Reading a Nanobody Interface on a Putative Pre-16S rRNA Nuclease

The most distinctive residue of this site is a methionine on a target helix. It is flanked by an alanine and a leucine, and together they form a greasy patch within reach of a binder's aromatic and aliphatic side chains. Nearby, a glutamate on another helix offers a negative charge. The target is a putative pre-16S rRNA nuclease from Candidatus Shapirobacteria, and the binder is a nanobody. None of what follows has been tested at the bench: structures and outcomes alike are computed. Residues are numbered sequentially along each chain, not by an antibody scheme.

Target sequence: MILGIDFGLKRIGLALADQDLVEPFKVVNNSSAGFKKLVEICRQYQISQIVVGLPEGRLVPAVKQFAQKLKRAAGLPVAFQDESLTTQDALAKMIMSGKKQQARRQTDTVAAALILENYLQRTNNV

Starting nanobody sequence: QVQLVESGGGLVQAGGSLRLSCAASGATSTLRLLTWFRQAPGKEREFVAAVLRRGRYTTYLPSVKGRFTISRDNAKNTVYLQMSSLKPEDTAVYYCGGLGIDPYSGGKAELYWGQGTQVTVSS

In silico complex, binder last:
Amino acid sequence: MILGIDFGLKRIGLALADQDLVEPFKVVNNSSAGFKKLVEICRQYQISQIVVGLPEGRLVPAVKQFAQKLKRAAGLPVAFQDESLTTQDALAKMIMSGKKQQARRQTDTVAAALILENYLQRTNNV
Amino acid sequence: QVQLVESGGGLVQAGGSLRLSCAASGATSTLRLLTWFRQAPGKEREFVAAVLRRGRYTTYLPSVKGRFTISRDNAKNTVYLQMSSLKPEDTAVYYCGGLGIDPYSGGKAELYWGQGTQVTVSS
């Protein structure tokens, strides 16, 4: 399986892909406990590759540091997929409804799924 | 660029069913998320349902969950909204929407909208 990651300073959104089938998965907190859970997910779901969304701007150093730490801890290859700010805004408009807090968590996992889908489209052409 | 065209709207009695279709054309491989929105007279446009291109993930407006089903046929570039147990408050113009990632715009996200199809549910 391939793991997709939408990194944030407070929350990390996760998605899974099995070949061509991409599914939003869950959110973990960006904390020591959340990181340990993320590494365990990699083992539990037999993840073979990690794809991390690479946003524009100030988060880039934090995302790269996170990706390096995860690569080391999980022992897995990590690839980046560029993620634009307009994608996050468009997604919020398309998936809304409910309360803002509920929408943010749902957006995080779908954002991770879109990161995976873009990566698969670019690398696999299926 | 992507064009979206809705069809299948009409007049139906409360408790009835309709199936809406949305045909996509143009750069359809850029589409990542397909949606349905609706707008009743005098109200704001309201999200109804969404589906991912490469998965089974769907999400629904709570008031339609269990009554409406969004689905997609990628080979036909078509998304569907199966509506059942229709109520008068479901009366609206239904719009197909799409989120695409345009590779020629440096990976910029684009929103696409159809012109809408009228659904009228009589009491």
């Amino acid at each position: 399986m391939i793991l997709g990651i939408d990194f944030g300073l407070k929350r990390i959104g996760l998605a899974l892909a099995d070949q061509d089938l991409v599914e939003p998965f869950k959110v973990v907190n960006n904390s020591s406990a959340g990181f340990k859970k993320l590494v365990e997910i990699c083992r539990q779901y037999q993840i073979s590759q990690i794809v991390v969304g690479l946003p524009e701007g100030r988060l880039v150093p934090a995302v790269k540091q996170f990706a390096q730490k995860l690569k080391r801890a999980a022992g897995l290859p990590v690839a980046f997929q560029d993620e634009s700010l307009t994608t996050q805004d468009a997604l919020a408009k398309m998936i809304m409804s409910g309360k803002k807090q509920q929408a943010r968590r749902q957006t995080d996992t779908v954002a991770a799924a879109l990161i995976l889908e873009n990566y698969l489209q670019r690398t696999n052409n299926v | 660029q992507v064009q979206l065209v809705e069809s299948g709207g009409g007049l139906v009695q409360a408790g009835g069913s309709l199936r809406l279709s949305c045909a996509a054309s143009g750069a359809t491989s850029t589409l990542r998320l397909l949606t349905w929105f609706r707008q009743a007279p005098g109200k704001e446009r309201e999200f109804v349902a969404a589906v991912l291109r490469r998965g089974r993930y769907t999400t629904y407006l709570p008031s339609v969950k269990g009554r409406f089903t969004i689905s997609r046929d990628n080979a036909k570039n078509t998304v569907y909204l199966q509506m059942s147990s229709l109520k008068p408050e479901d009366t609206a113009v239904y719009y197909c929407g799409g989120l695409g990632i345009d590779p020629y715009s440096g990976g910029k996200a684009e929103l696409y909208w159809g012109q809408g199809t009228q659904v009228t549910v009589s009491s």

In the starting model, the nanobody's Leu99 and Leu111, both in CDR3, covered target residues Ala90 and Met94, with Leu99 also reaching Leu91. Framework residues Phe37, Phe47 and Trp113 lay against Met94 as well. In CDR2, binder Arg54 paired with target Glu117, while Tyr57 rested on Pro24 and Val110. Each variant below was compared with the parent sequence, meaning the best design up to that point.

The first variant was R54N, in CDR2. The arginine formed salt bridges with target Asp20 and Glu117 and hydrogen bonds with Gln121 and the backbone of Val126. When R54N is applied, contact with the target should weaken, so the parent sequence was kept. The model gave no dependable placement for Asn54. Asparagine is shorter and uncharged, so the loss of the charge pairing is a likely reason.

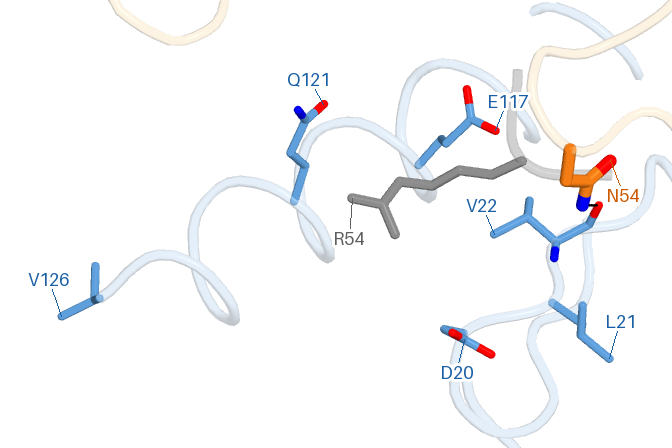
Close-up of R54N, with the old side chain in gray, the new one in orange and target residues including Asp20, Glu117 and Gln121 in blue. In every panel, a dashed line is a polar contact in that particular model; the text goes by what most predictions agree on, which may be fewer bonds.

The next variant was R32N+R54W+A109Q. Binder Arg32, in CDR1, lay against target Leu114, Glu117 and Gln121 and hydrogen-bonded to Asn118. Arg54 made the contacts already described, and Ala109, in CDR3, sat against Thr86 and Thr87, with its backbone hydrogen-bonded to Thr86. This variant was modelled as associating with the target less readily than the parent sequence, which therefore stood. None of the three new side chains could be placed with confidence. Two positive charges were lost near Glu117, which may have contributed, but the replacements cannot be separated.

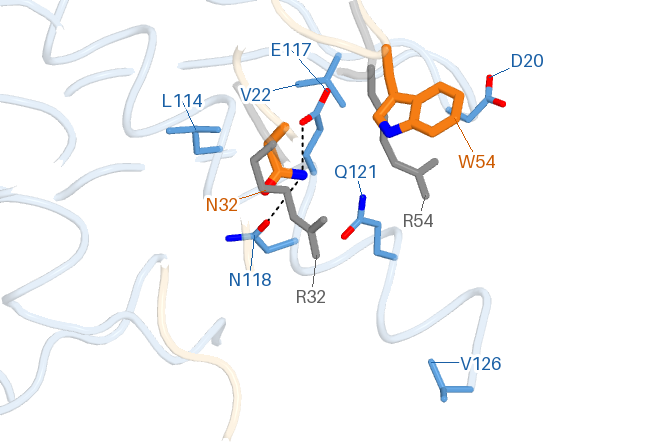
Close-up of R54W and R32N, with target residues including Leu114, Glu117, Asn118 and Gln121.

L99I changed a CDR3 leucine that covered target Ala90, Leu91 and Met94. Applied to this binder, L99I is predicted to be detrimental to binding the target, and it was not carried forward. Ile99 had no reliable modelled position. Since both residues are greasy and similar in size, the difference probably lies in side-chain shape.

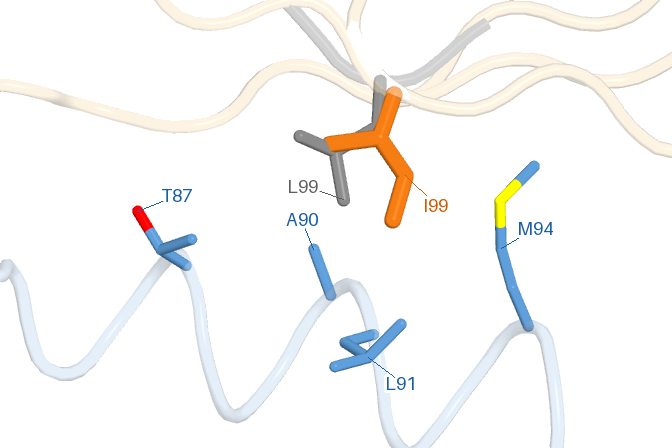
Close-up of L99I, with target residues Thr87, Ala90, Leu91 and Met94.

T59Q+S105G+L111I combined a CDR2 replacement with two in CDR3. Thr59 hydrogen-bonded to target Gln106, Ser105 had no lasting contact, and Leu111 covered Ala90 and Met94. With the parent sequence as the baseline, the combination is predicted to raise affinity for the target, and it became the new parent sequence. Gln59 now lay against Met96, and Ile111 touched Lys93 as well as Ala90 and Met94, while Gly105 still touched nothing steadily. The longer glutamine and the added contact at position 111 may both have helped; the variant does not say which mattered.

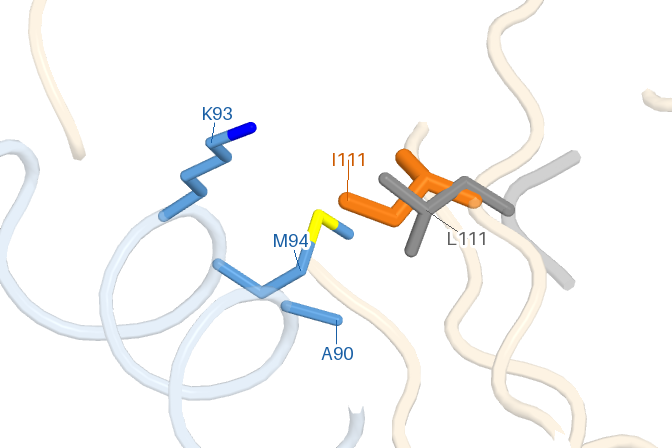
Close-up of L111I, with target residues Ala90, Lys93 and Met94.

G106D placed an acidic side chain in CDR3, where the glycine had only grazed target Glu83 and Ser84. The replacement is probably a neutral change, and the parent sequence was retained. Asp106 made no lasting contact. Elsewhere, binder Leu33 gained contact with Ile95 and Gln59 with Gln106, while Arg54 lost its packing against Glu117. Such small, opposing shifts are consistent with little overall effect.

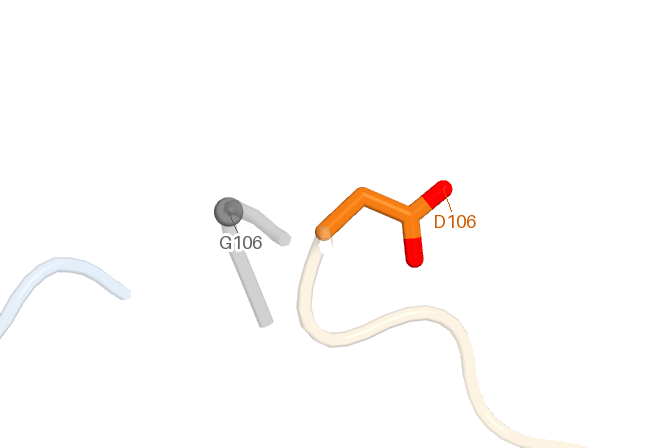
Close-up of G106D, where no target residue is close enough to be drawn.

G55Y replaced a CDR2 glycine that came only fleetingly near target Leu21 and Val22. When G55Y is applied, contact with the target should weaken, and the parent sequence remained in place. Tyr55 had no trustworthy position in the model. Its bulk may simply be hard to fit where glycine had no side chain at all.

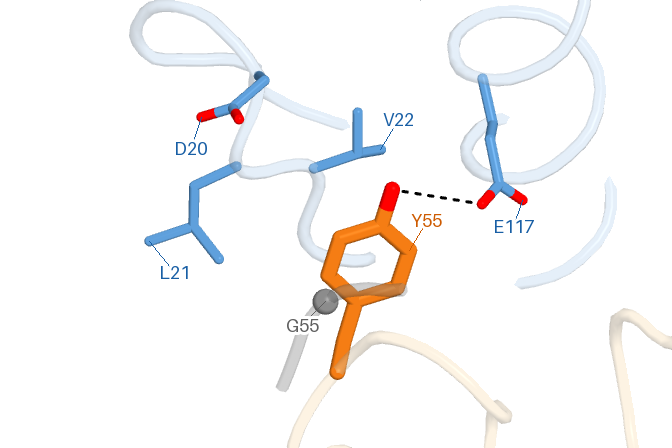
Close-up of G55Y, with target residues Asp20, Leu21, Val22 and Glu117.

Y57F+I111D altered two contact residues at once. Tyr57, in CDR2, rested on target Pro24 and Val110 and hydrogen-bonded to Gln106; Ile111, in CDR3, lay against Ala90, Lys93 and Met94. The variant was modelled as associating with the target far less readily than the parent sequence, and it was dropped. Neither new residue was placed with confidence. A charged aspartate suits the greasy surface of Ala90 and Met94 poorly, and phenylalanine lacks tyrosine's hydroxyl, but the share of each is unknown.

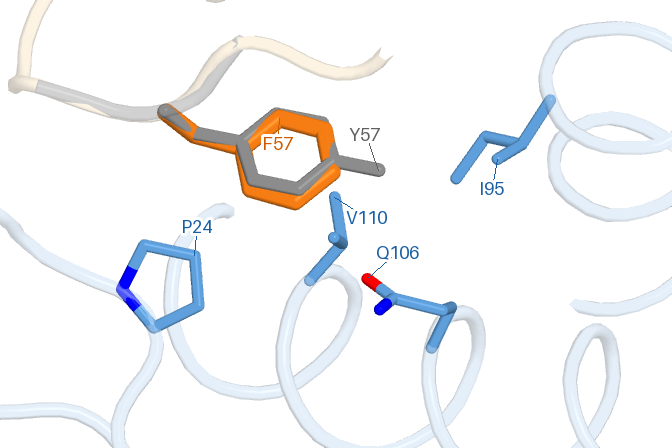
Close-up of Y57F, laid onto the earlier design's pose, with target residues Pro24, Ile95, Gln106 and Val110.

E110Y exchanged an acidic CDR3 residue for an aromatic one, at a position without lasting target contact. Applied to this binder, E110Y is predicted to be beneficial for binding the target, and it was carried forward. Tyr110 still made no steady contact of its own; the visible gain was a hydrogen bond between the backbones of binder Arg56 and target Val22. The contacts do not explain how a change at position 110 produced it.

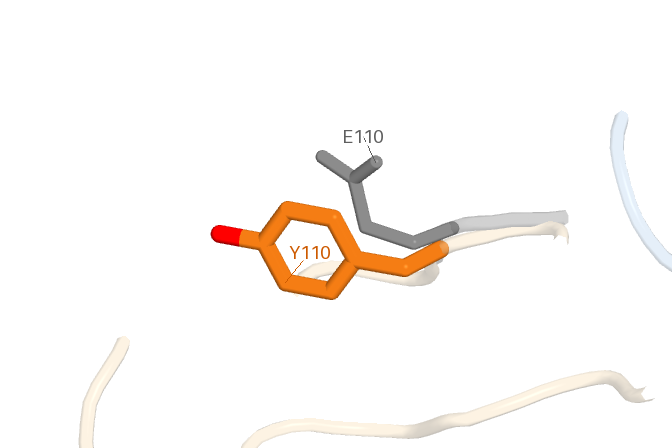
Close-up of E110Y, where no target residue is close enough to be drawn.

L99M returned to the CDR3 leucine over target Ala90, Leu91 and Met94. With the parent sequence as the baseline, L99M is predicted to lower affinity for the target by a large margin, and it was set aside. Again the new side chain had no dependable position. Methionine is greasy too, but longer and more flexible, so hydrophobicity alone seems not to satisfy this position.

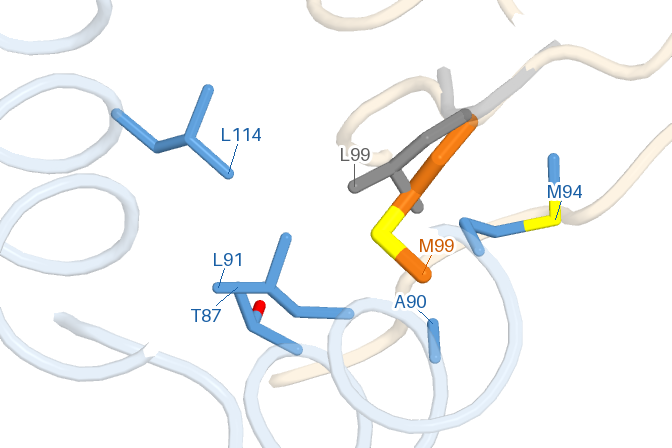
Close-up of L99M, laid onto the earlier design's pose, with target residues including Ala90, Leu91 and Met94.

S29N+R54N paired a CDR1 replacement with one in CDR2. Ser29 had no steady target contact, and Arg54 in the current model only skimmed Val22 and Glu117. The variant is probably a much worse binder, and the parent sequence was kept. Neither asparagine was confidently placed. Loss of positive charge near Glu117 again offers a plausible reason, in line with the earlier R54N result, though S29N may have contributed.

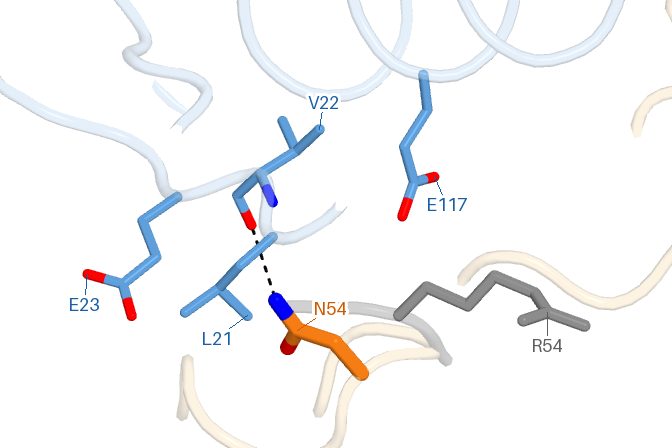
Close-up of R54N, with target residues Leu21, Val22, Glu23 and Glu117.

S29D+Q59T restored the original threonine at position 59 and put an acid at position 29. Ser29 had no steady contact, while Gln59 packed against target Met96, hydrogen-bonded to its backbone and also hydrogen-bonded to Gln106. When both replacements are applied, contact with the target should weaken, and neither was adopted. Thr59 kept only the bond to Gln106, and Asp29 merely approached Gln121. The shorter threonine probably cannot serve both neighbors, though S29D was not tested separately.

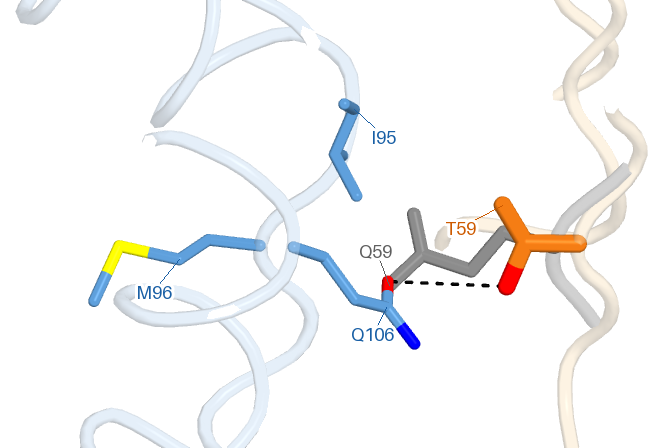
Close-up of Q59T, with target residues Ile95, Met96 and Gln106.

R53W put a large aromatic residue in CDR2 in place of an arginine without lasting target contact. This variant was modelled as associating with the target more readily than the parent sequence, and it became the new parent. Trp53 also made no steady contact, but CDR1 changed: the Ser29 backbone hydrogen-bonded to target Gln121, Leu33 met Met94, and Thr35 hydrogen-bonded to the Met94 backbone. The benefit therefore appears indirect, and its route is unclear.

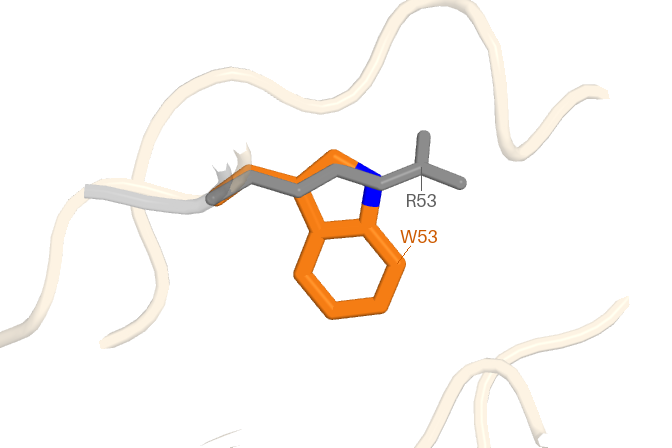
Close-up of R53W, where no target residue is close enough to be drawn.

R54K+P103V joined a CDR2 replacement to one in CDR3. Arg54 formed a salt bridge with target Glu117, and Pro103 passed close to Arg122 without settling on it. Applied to this binder, the pair is predicted to be beneficial for binding the target, and both replacements were carried forward. Lys54 lay against Glu117, while Val103 gained packing against Asn118 and Gln121. That new contact is a plausible source of the gain, but this variant alone cannot assign it.

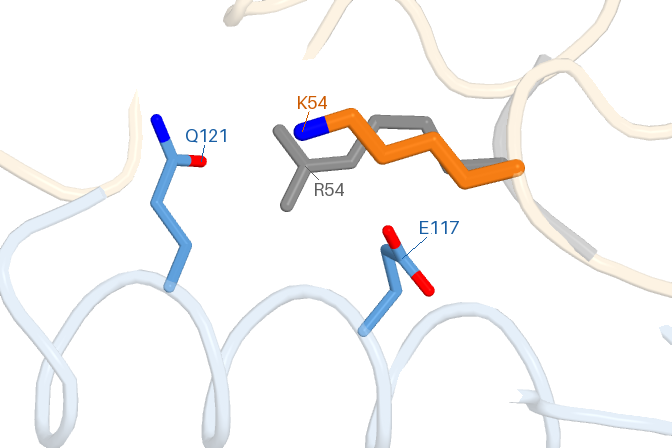
Close-up of R54K, with target residues Glu117 and Gln121.

L99I+I111L exchanged the two branched aliphatic residues of CDR3. Leu99 covered target Ala90, Leu91 and Met94, and Ile111 covered Ala90, Lys93 and Met94. With the parent sequence as the baseline, the pair is predicted to lower affinity for the target greatly, and it was not kept. Neither side chain was reliably placed. Because greasiness was preserved, shape is the likelier issue; L99I had also fared poorly alone, but the effect of I111L remains unresolved.

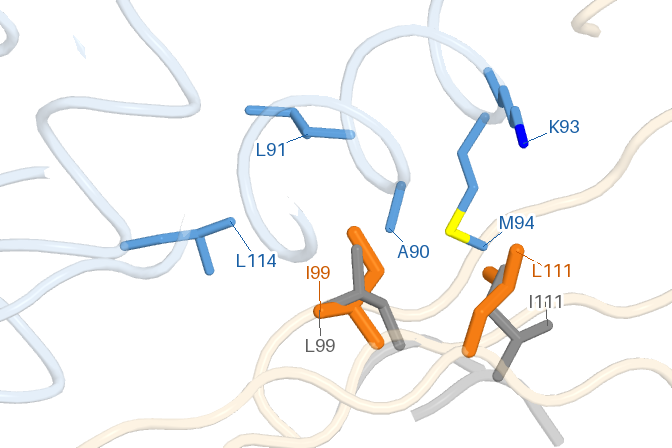
Close-up of L99I and I111L, with target residues including Ala90, Leu91, Lys93 and Met94.

K54R restored arginine in CDR2, where the lysine packed against target Glu117. The replacement is probably a neutral change, and the parent sequence was retained. Arg54 regained its salt bridge with Glu117, while binder Arg56 lost one with Glu23. Both residues carry a positive charge, which may be why they are interchangeable here. By extension, P103V probably accounted for more of the earlier paired gain than R54K.

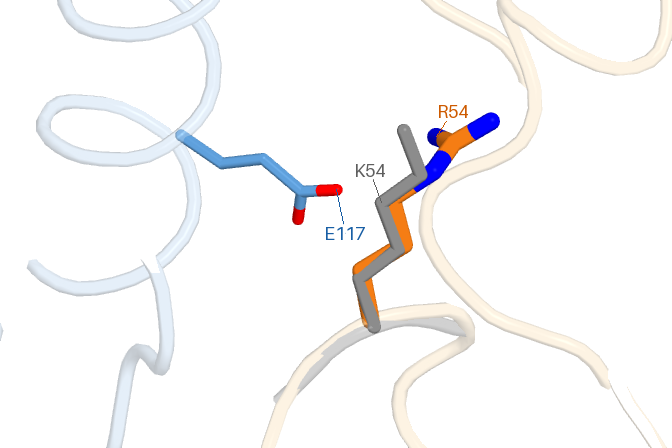
Close-up of K54R, with target residue Glu117.

The best design overall was thus the R54K+P103V variant, which also carries T59Q, S105G, L111I, E110Y and R53W. It is predicted to bind far better than the starting nanobody, although its modelled interface is only moderately certain.

Final nanobody sequence: QVQLVESGGGLVQAGGSLRLSCAASGATSTLRLLTWFRQAPGKEREFVAAVLWKGRYTQYLPSVKGRFTISRDNAKNTVYLQMSSLKPEDTAVYYCGGLGIDVYGGGKAYIYWGQGTQVTVSS

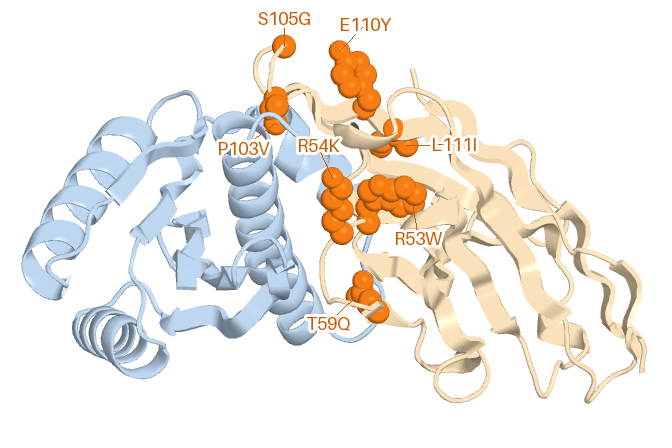
The whole final complex, with the target in pale blue, the binder in pale orange, and side chains that differ from the start shown as orange spheres.

Taken together, the predictions favor a binder that meets the target's Ala90, Leu91 and Met94 with closely fitted aliphatic side chains. Leucine is preferred at binder position 99, where isoleucine and methionine each fared worse alone. Position 111 also appears to want a greasy residue. Isoleucine is the present choice, but every replacement there came with others, so its advantage over leucine is unproven.

Facing target Glu117, position 54 favors a positive charge: lysine and arginine were equivalent in the final background, whereas asparagine did poorly alone and in combination. Arg32 reaches the same glutamate and is best kept, though it was never tested singly. At position 59, a long polar glutamine suits Met96 and Gln106, a view supported by two variants that each included other changes. Valine at position 103 is favored for its contact with Asn118 and Gln121.

Tryptophan at 53 and tyrosine at 110 are also favored, for reasons the contacts leave open. Tyr57 and Ala109 are sensible to preserve, since variants altering them fared badly, but their individual roles remain untested. The changes to avoid are a bulky tyrosine at Gly55, loss of charge at position 54 and, with less certainty, an acid at position 111. Position 106 seems more forgiving, as aspartate there made little predicted difference.